User: The target is a bacterial transcriptional regulator HTH-type FeoC domain-containing protein.

Target sequence: MRPARTPLILFELRDFLKGHDTVSLKQICDHFESSEEAMEDMLQIWIRKGHLRALDSNIPCGGCTDKSCSRPKFFRWGK

Starting minibinder: SIEPYLRELIRILKAAKSMAELARKIKEVARRISSKADQEELARRFTEYALDNGISQKDGMKIMSAFIDVIN

This is the structural model for those sequences.
Amino acid sequence: MRPARTPLILFELRDFLKGHDTVSLKQICDHFESSEEAMEDMLQIWIRKGHLRALDSNIPCGGCTDKSCSRPKFFRWGK
Amino acid sequence: SIEPYLRELIRILKAAKSMAELARKIKEVARRISSKADQEELARRFTEYALDNGISQKDGMKIMSAFIDVIN
């Protein structure tokens, strides 16, 4: 059971991101066993504070007409 | 130790009338701590206390965001 303690892992998330050059949203969610929505909320905090950069992963998907096609999201700690 | 700061923040939490007031007070208290490690410990312990005592996850995120403004 994942407790309602999502804010408590913000510093652990930072440390995980600093330990990698570039990470995908999927890698982050797999590591923390959390939903993409919860992780995006936390990542946005670090982005708004100017410490985390969302990378443009413009991988072609034929204009994304296929609803099963998901675009990978990548992040890099701001150093 | 961070215990006196934690007790002060708990008092402030009980008296605060808005999350904006709480966030401002958090920053004032956290700025008095010279060690980043101590600031982070205070952030974790206070946020855990707040979540255990009825504060929503969304408000817990606001609490942590205020600490981050000071720490990073």
């Amino acid at each position: 059971m994942r407790p309602a303690r999502t804010p408590l892992i913000l510093f652990e998330l930072r440390d995980f991101l600093k330990g990698h050059d570039t990470v995908s949203l999927k890698q982050i969610c797999d590591h923390f066993e959390s939903s993409e929505e919860a992780m995006e909320d936390m990542l946005q905090i670090w982005i708004r504070k100017g410490h985390l950069r969302a990378l443009d992963s413009n991988i072609p998907c034929g204009g994304c007409t296929d609803k099963s096609c998901s675009r990978p999201k990548f992040f890099r700690w701001g150093k | 130790s961070i215990e006196p700061y934690l007790r002060e923040l708990i008092r402030i939490l009980k008296a605060a009338k808005s999350m904006a007031e709480l966030a401002r007070k958090i920053k004032e208290v956290a700025r008095r701590i010279s060690s980043k490690a101590d600031q982070e410990e205070l952030a974790r312990r206070f946020t855990e206390y707040a979540l255990d005592n009825g504060i929503s996850q969304k408000d817990g995120m606001k609490i942590m965001s205020a600490f981050i403004d000071v720490i990073n």

Expert: Nothing here is measured; every structure and every effect on binding is a model's prediction.

User: In the first trial, is predicted binding lower or higher after R44K+G60N in the binder?

Expert: Lower, so the starting design remains the baseline. Position 44, in helix 3, only grazes target L8 as either R or K. In helix 4, N60 rests against target P7, which glycine hardly reached. However, binder T47 loses contact with target L8, and binder Q57 loses its hydrogen bond to the target's T6 backbone. The larger residue at 60 may nudge the helices out of place, though neither swap is tested alone.

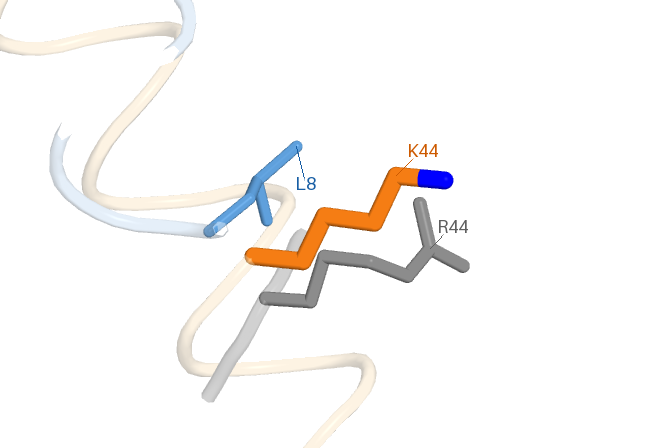
R44K beside target L8, with the old side chain gray, the new one orange and target residues blue. Only one of the repeated predictions is pictured each time, with dashes for its possible hydrogen bonds; the description keeps to bonds found in a majority of the models.

User: Assume E40R+A43M+D52Q were introduced. Is binding predicted to drop?

Expert: Yes, sharply, and the model cannot place the binder reliably. In the baseline's helix 3, E40 and D52 form salt bridges with target R14 and R5, while E40 and A43 touch target F11. Removing both acids and putting a positive charge near R14 plausibly spoils the charge match.

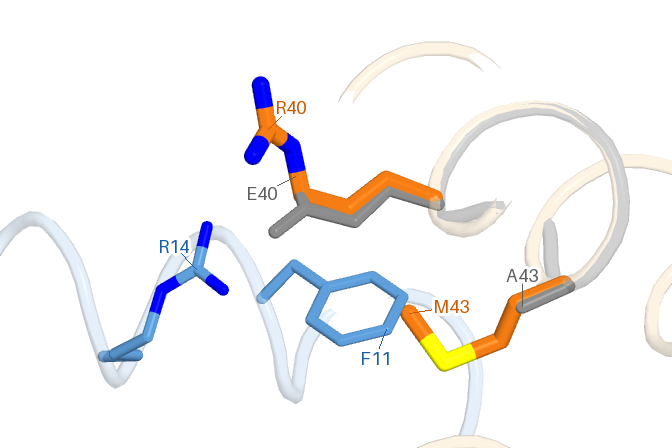
E40R+A43M overlaid on the baseline pose, near target F11 and R14.

User: What does D52E+Q57Y+I68K do to binding?

Expert: It is predicted to weaken binding greatly, leaving no dependable pose. D52E keeps the charge facing target R5, but Q57Y replaces the amide that hydrogen-bonds to target T6 with a bulky ring. I68K puts a positive charge where helix 4 meets target F11, W46 and K49, which looks unfavorable, although any of the swaps could contribute.

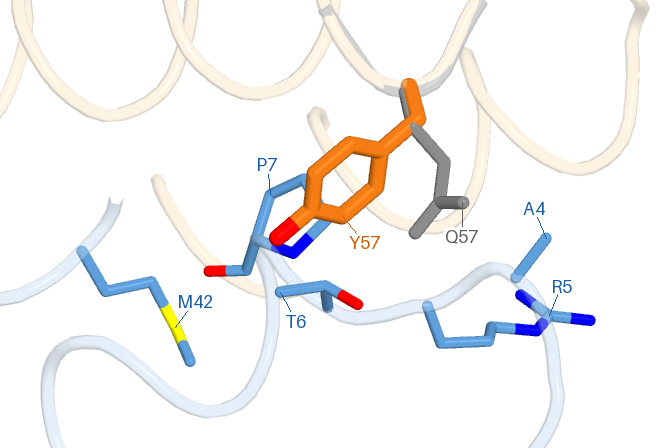
Q57Y overlaid on the baseline pose, near target A4, R5, T6, P7 and M42.

User: Is predicted binding lower or higher after E48S?

Expert: Neither; it is essentially the same, and the baseline stays. Binder position 48, in helix 3, gives up its salt bridge with target R5 but still touches target L8. Elsewhere, binder R44 reaches target F11, and binder N72 gains a backbone hydrogen bond to target H51. The bridge seems dispensable, perhaps because binder D52 also pairs with R5.

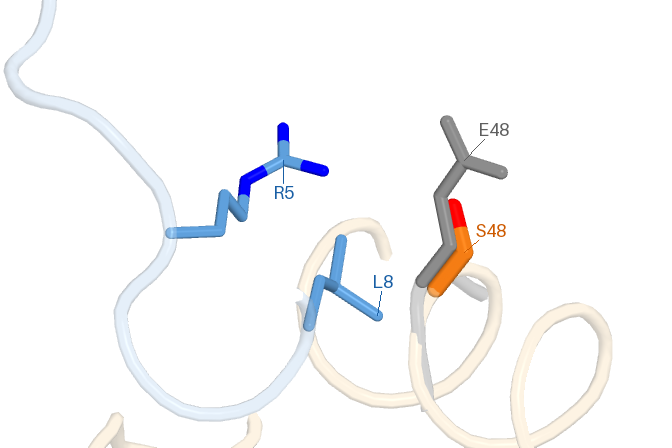
E48S with target R5 and L8.

User: Suppose I68A is introduced. Is binding expected to drop?

Expert: No, it's predicted to rise, and this becomes the baseline. A68 touches the same target residues as isoleucine: F11, W46 and K49. Binder N72 gains hydrogen bonds to target R14 and H51, and binder M61 trades contact with target D41 for T6. A methyl group may let the end of helix 4 sit more snugly while preserving the nonpolar contact.

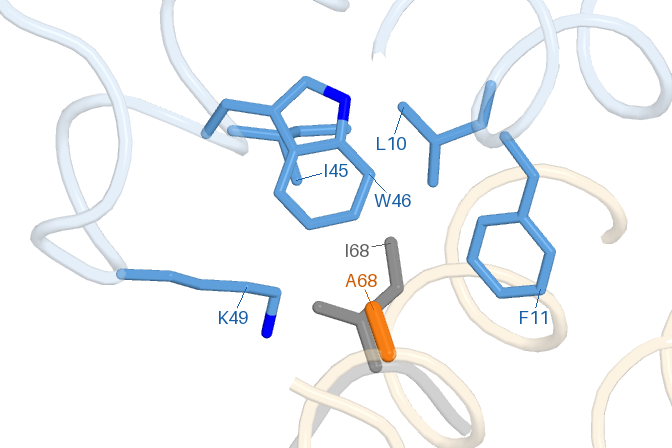
I68A among target L10, F11, I45, W46 and K49.

User: What does E40D+E48F+M64K do to binding?

Expert: It weakens predicted binding severely, with no trustworthy placement. Binder M64, in helix 4, lies against target P7, L10 and F11, a nonpolar patch where burying lysine would probably be costly. E40D also shortens the acid reaching target R14, and E48F adds bulk beside target L8, so the cause is uncertain.

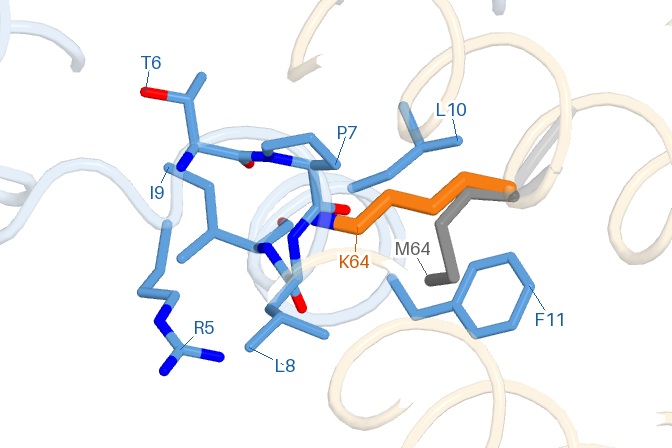
M64K overlaid on the baseline pose, beside target residues R5 through F11.

User: Is predicted binding lower or higher after E48S+Q57N?

Expert: About the same, so neither swap is kept. S48 retains contact with target L8 and hydrogen-bonds to target R5. N57 still touches target P7, but its hydrogen bond moves from the target's T6 backbone to that of A4. The shorter amide apparently finds an equivalent partner.

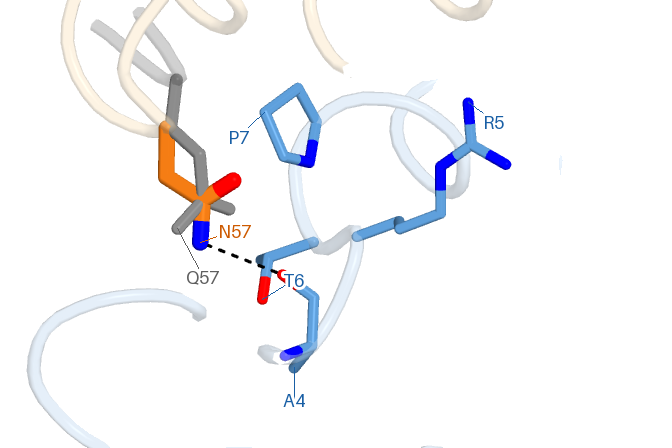
Q57N with target A4, R5, T6 and P7.

User: Assume Q57R+S65D were introduced. Is binding predicted to drop?

Expert: No, it's predicted to rise substantially, and both swaps join the baseline. Where Q57 hydrogen-bonded to target T6, R57 forms a salt bridge with target D41 and lies against A4 and P7. Where S65 hydrogen-bonded to target K49, D65 forms salt bridges with both R48 and K49 and touches I45. Some nonpolar contacts slip, including binder A43 with target F11 and binder L51 with target P7. The complementary charges along helix 4 probably outweigh those losses, though the credit cannot be divided between the swaps.

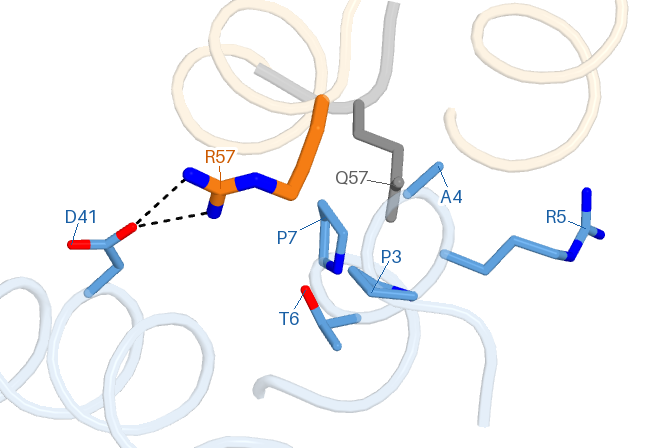
Q57R with target P3, A4, R5, T6, P7 and D41.

User: What does D52V+A68K do to binding?

Expert: The prediction is much weaker binding, with no reliable pose. Valine cannot keep D52's salt bridge with target R5. Lysine at 68 again brings length and charge to target F11, W46 and the already positive K49. Either could account for the drop.

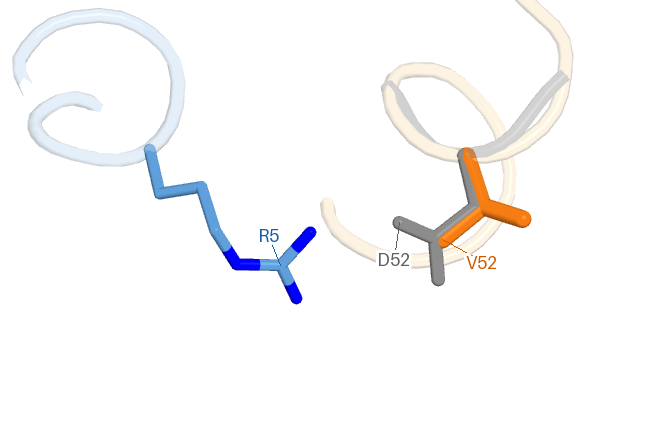
D52V overlaid on the baseline pose, next to target R5.

User: Is predicted binding lower or higher after D38E?

Expert: Neither, and the baseline keeps D38. This helix 3 position makes no consistent contact with the target as either acid, so a little extra length presumably matters little.

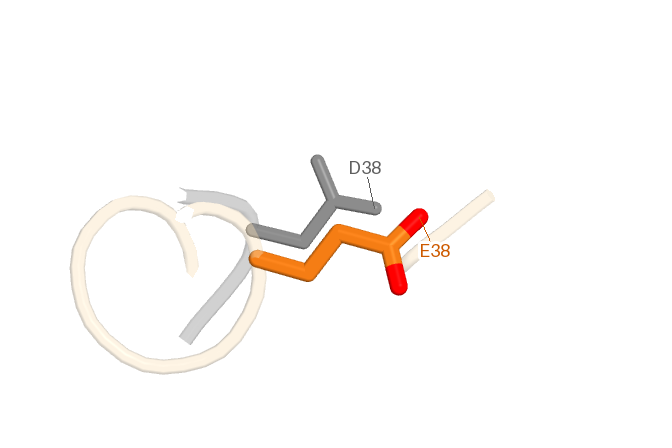
D38E, with no target residue close enough to be drawn.

User: Suppose R7E+G60A+M64I are introduced. Is binding expected to drop?

Expert: No, it's predicted to rise, and all three enter the baseline. A60 now rests on target P7, which glycine only brushed, and I64 keeps methionine's contacts with target P7, L10 and F11. Binder position 7, in helix 1, has no lasting target contact before or after. A closer nonpolar fit, together with alanine's preference for helices, may explain the gain, but no swap is isolated. It comes despite binder D65 leaving target I45 and like charges drawing close: binder K36 to target R14 and K18, and binder E40 to target D15.

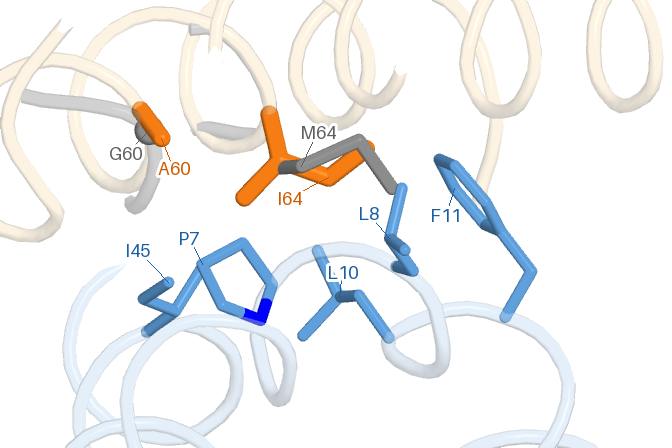
M64I+G60A with target P7, L8, L10, F11 and I45.

User: What does E40D+A60L+F67N do to binding?

Expert: It is predicted to weaken binding greatly, and the pose becomes uncertain. D40 may be too short to pair well with target R14, and L60 adds bulk where alanine already meets target P7. Binder F67, in helix 4, only skims target F11, but replacing it with a polar residue might disturb the binder's own fold.

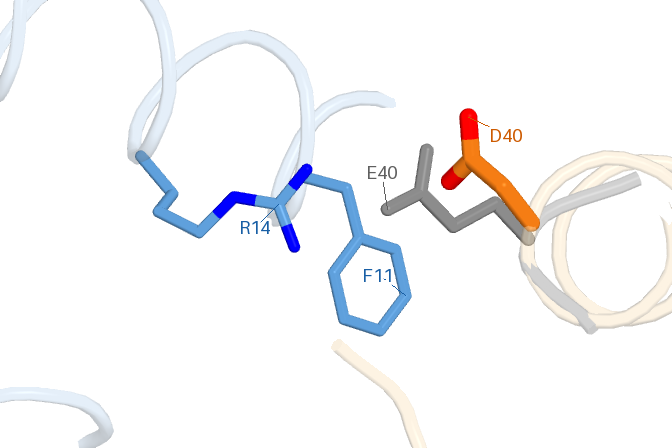
E40D overlaid on the baseline pose, near target F11 and R14.

User: Is predicted binding lower or higher after E40A+A60E+F67Y?

Expert: Far lower, with no convincing placement. A40 cannot form the salt bridge with target R14, and E60 brings a charge to nonpolar target P7. Both look more disruptive than adding a hydroxyl to binder F67, though the effects cannot be separated.

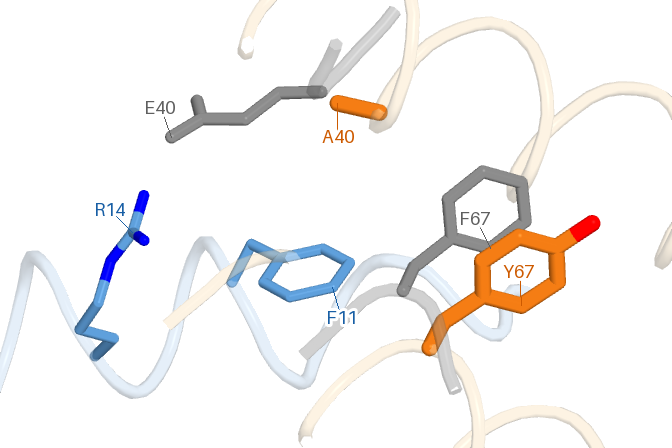
E40A+F67Y with target F11 and R14.

User: Assume E40M+R57K+D69S were introduced. Is binding predicted to drop?

Expert: Yes, steeply, and the model settles on no pose. M40 and S69 remove the acids paired with target R14 and K49. K57 stays positive, but the baseline's R57 both pairs with target D41 and hydrogen-bonds to target T6 and the backbones of P3 and A38. Lysine probably cannot reproduce that network.

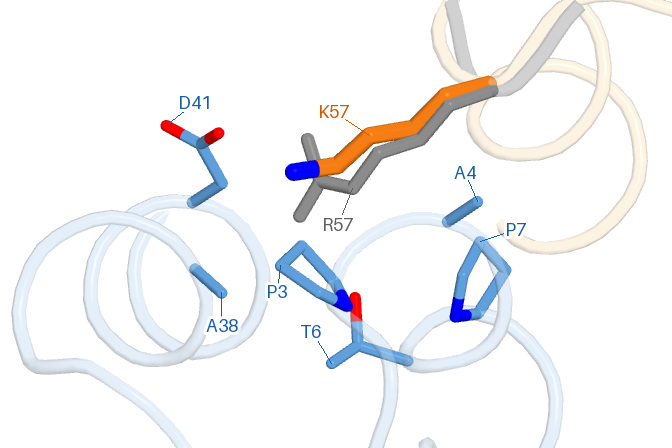
R57K overlaid on the baseline pose, among target P3, A4, T6, P7, A38 and D41.

User: What does A60L+A68G do to binding?

Expert: It weakens predicted binding considerably. A68 sat against target F11, W46 and K49, whereas G68 only grazes L10, W46 and K49. L60 still touches target P7, but binder T47 loses target L8, as it did in the trial with N60. Glycine may leave a gap and loosen the helix, while leucine may crowd the interface.

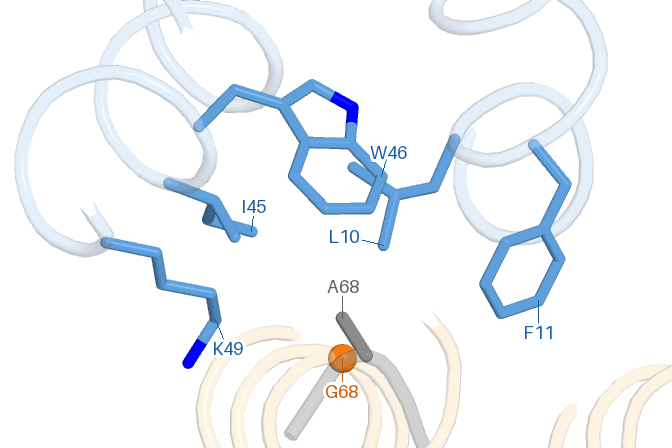
A68G among target L10, F11, I45, W46 and K49.

User: Is predicted binding lower or higher after E40D+I64A+A68Y?

Expert: Much lower, with no credible pose. A64 removes much of the side chain covering target P7, L10 and F11, while Y68 puts a large ring where alanine fits against target F11, W46 and K49. These may create a hollow and a clash, and D40 again shortens the partner of target R14.

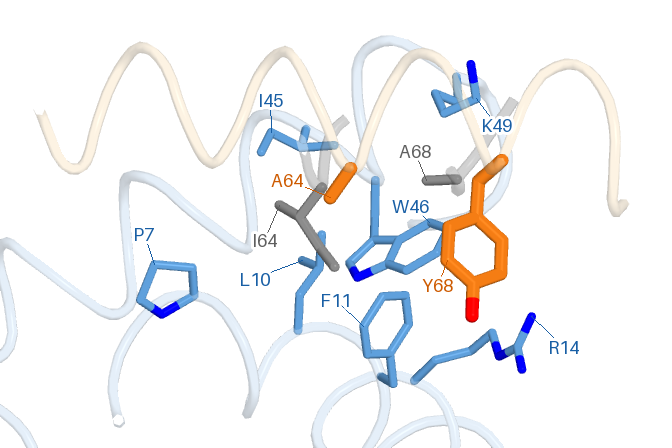
A68Y+I64A with target P7, L10, F11, R14, I45, W46 and K49.

User: Suppose D65F+D69E are introduced. Is binding expected to drop?

Expert: Yes, a large drop is predicted. F65 leans on target I45 and R48 but forfeits aspartate's salt bridges with R48 and K49. E69 keeps its charge yet hardly reaches target K49, losing that bridge too. Binder A43 and L51 gain contacts with target F11 and R5, but these apparently cannot make up for the lost charge pairing.

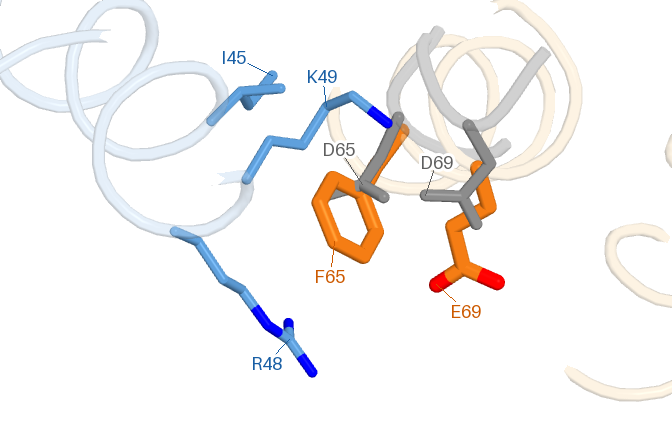
D65F+D69E with target I45, R48 and K49.

User: Which design comes out best overall?

Expert: The baseline carrying R7E+Q57R+G60A+M64I+S65D+I68A. It is predicted to bind far better than the starting design, with a confidently modelled interface.

Final sequence: SIEPYLEELIRILKAAKSMAELARKIKEVARRISSKADQEELARRFTEYALDNGISRKDAMKIIDAFADVIN

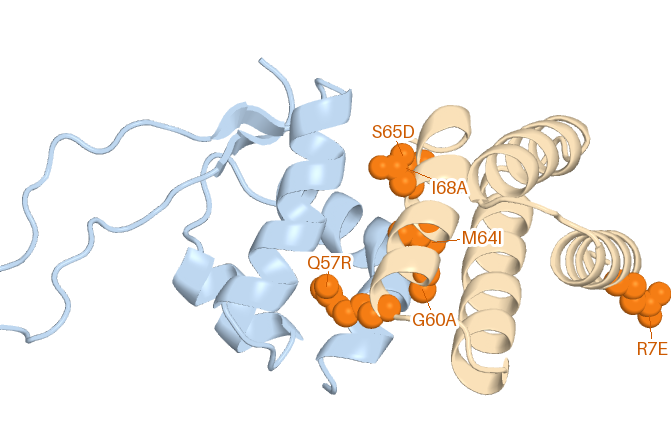
The final complex, with the target pale blue, the binder pale orange and side chains that differ from the start as orange spheres.

User: What does this target want from a binder?

Expert: The predictions favor a close-fitting nonpolar center bordered by complementary charges, presented by binder helices 3 and 4.

In the center, they favor alanine at binder 60 against target P7, and isoleucine or methionine at 64 against target P7, L10 and F11. At 68, facing target F11 and W46, alanine beats isoleucine in a direct comparison. Binder M61 covers target M42 and I45, T47 and L51 cover target L8, and I71 and N72 meet target F11 and W46, though none of these is varied.

Around the edge, the predictions favor arginine at binder 57 for target D41 and the nearby backbone, and aspartates at 65 and 69 for target R48 and K49. They also favor keeping binder E40 for target R14 and D52 for target R5. Binder 48 tolerates serine, and 38 accepts either acid.

The changes to avoid are charges in the nonpolar center, larger residues at 60, glycine or bulky residues at 68, alanine at 64, and loss of the acids at 40, 52, 65 and 69. Most of these warnings come from combined swaps, so each position's share of the predicted loss remains an inference.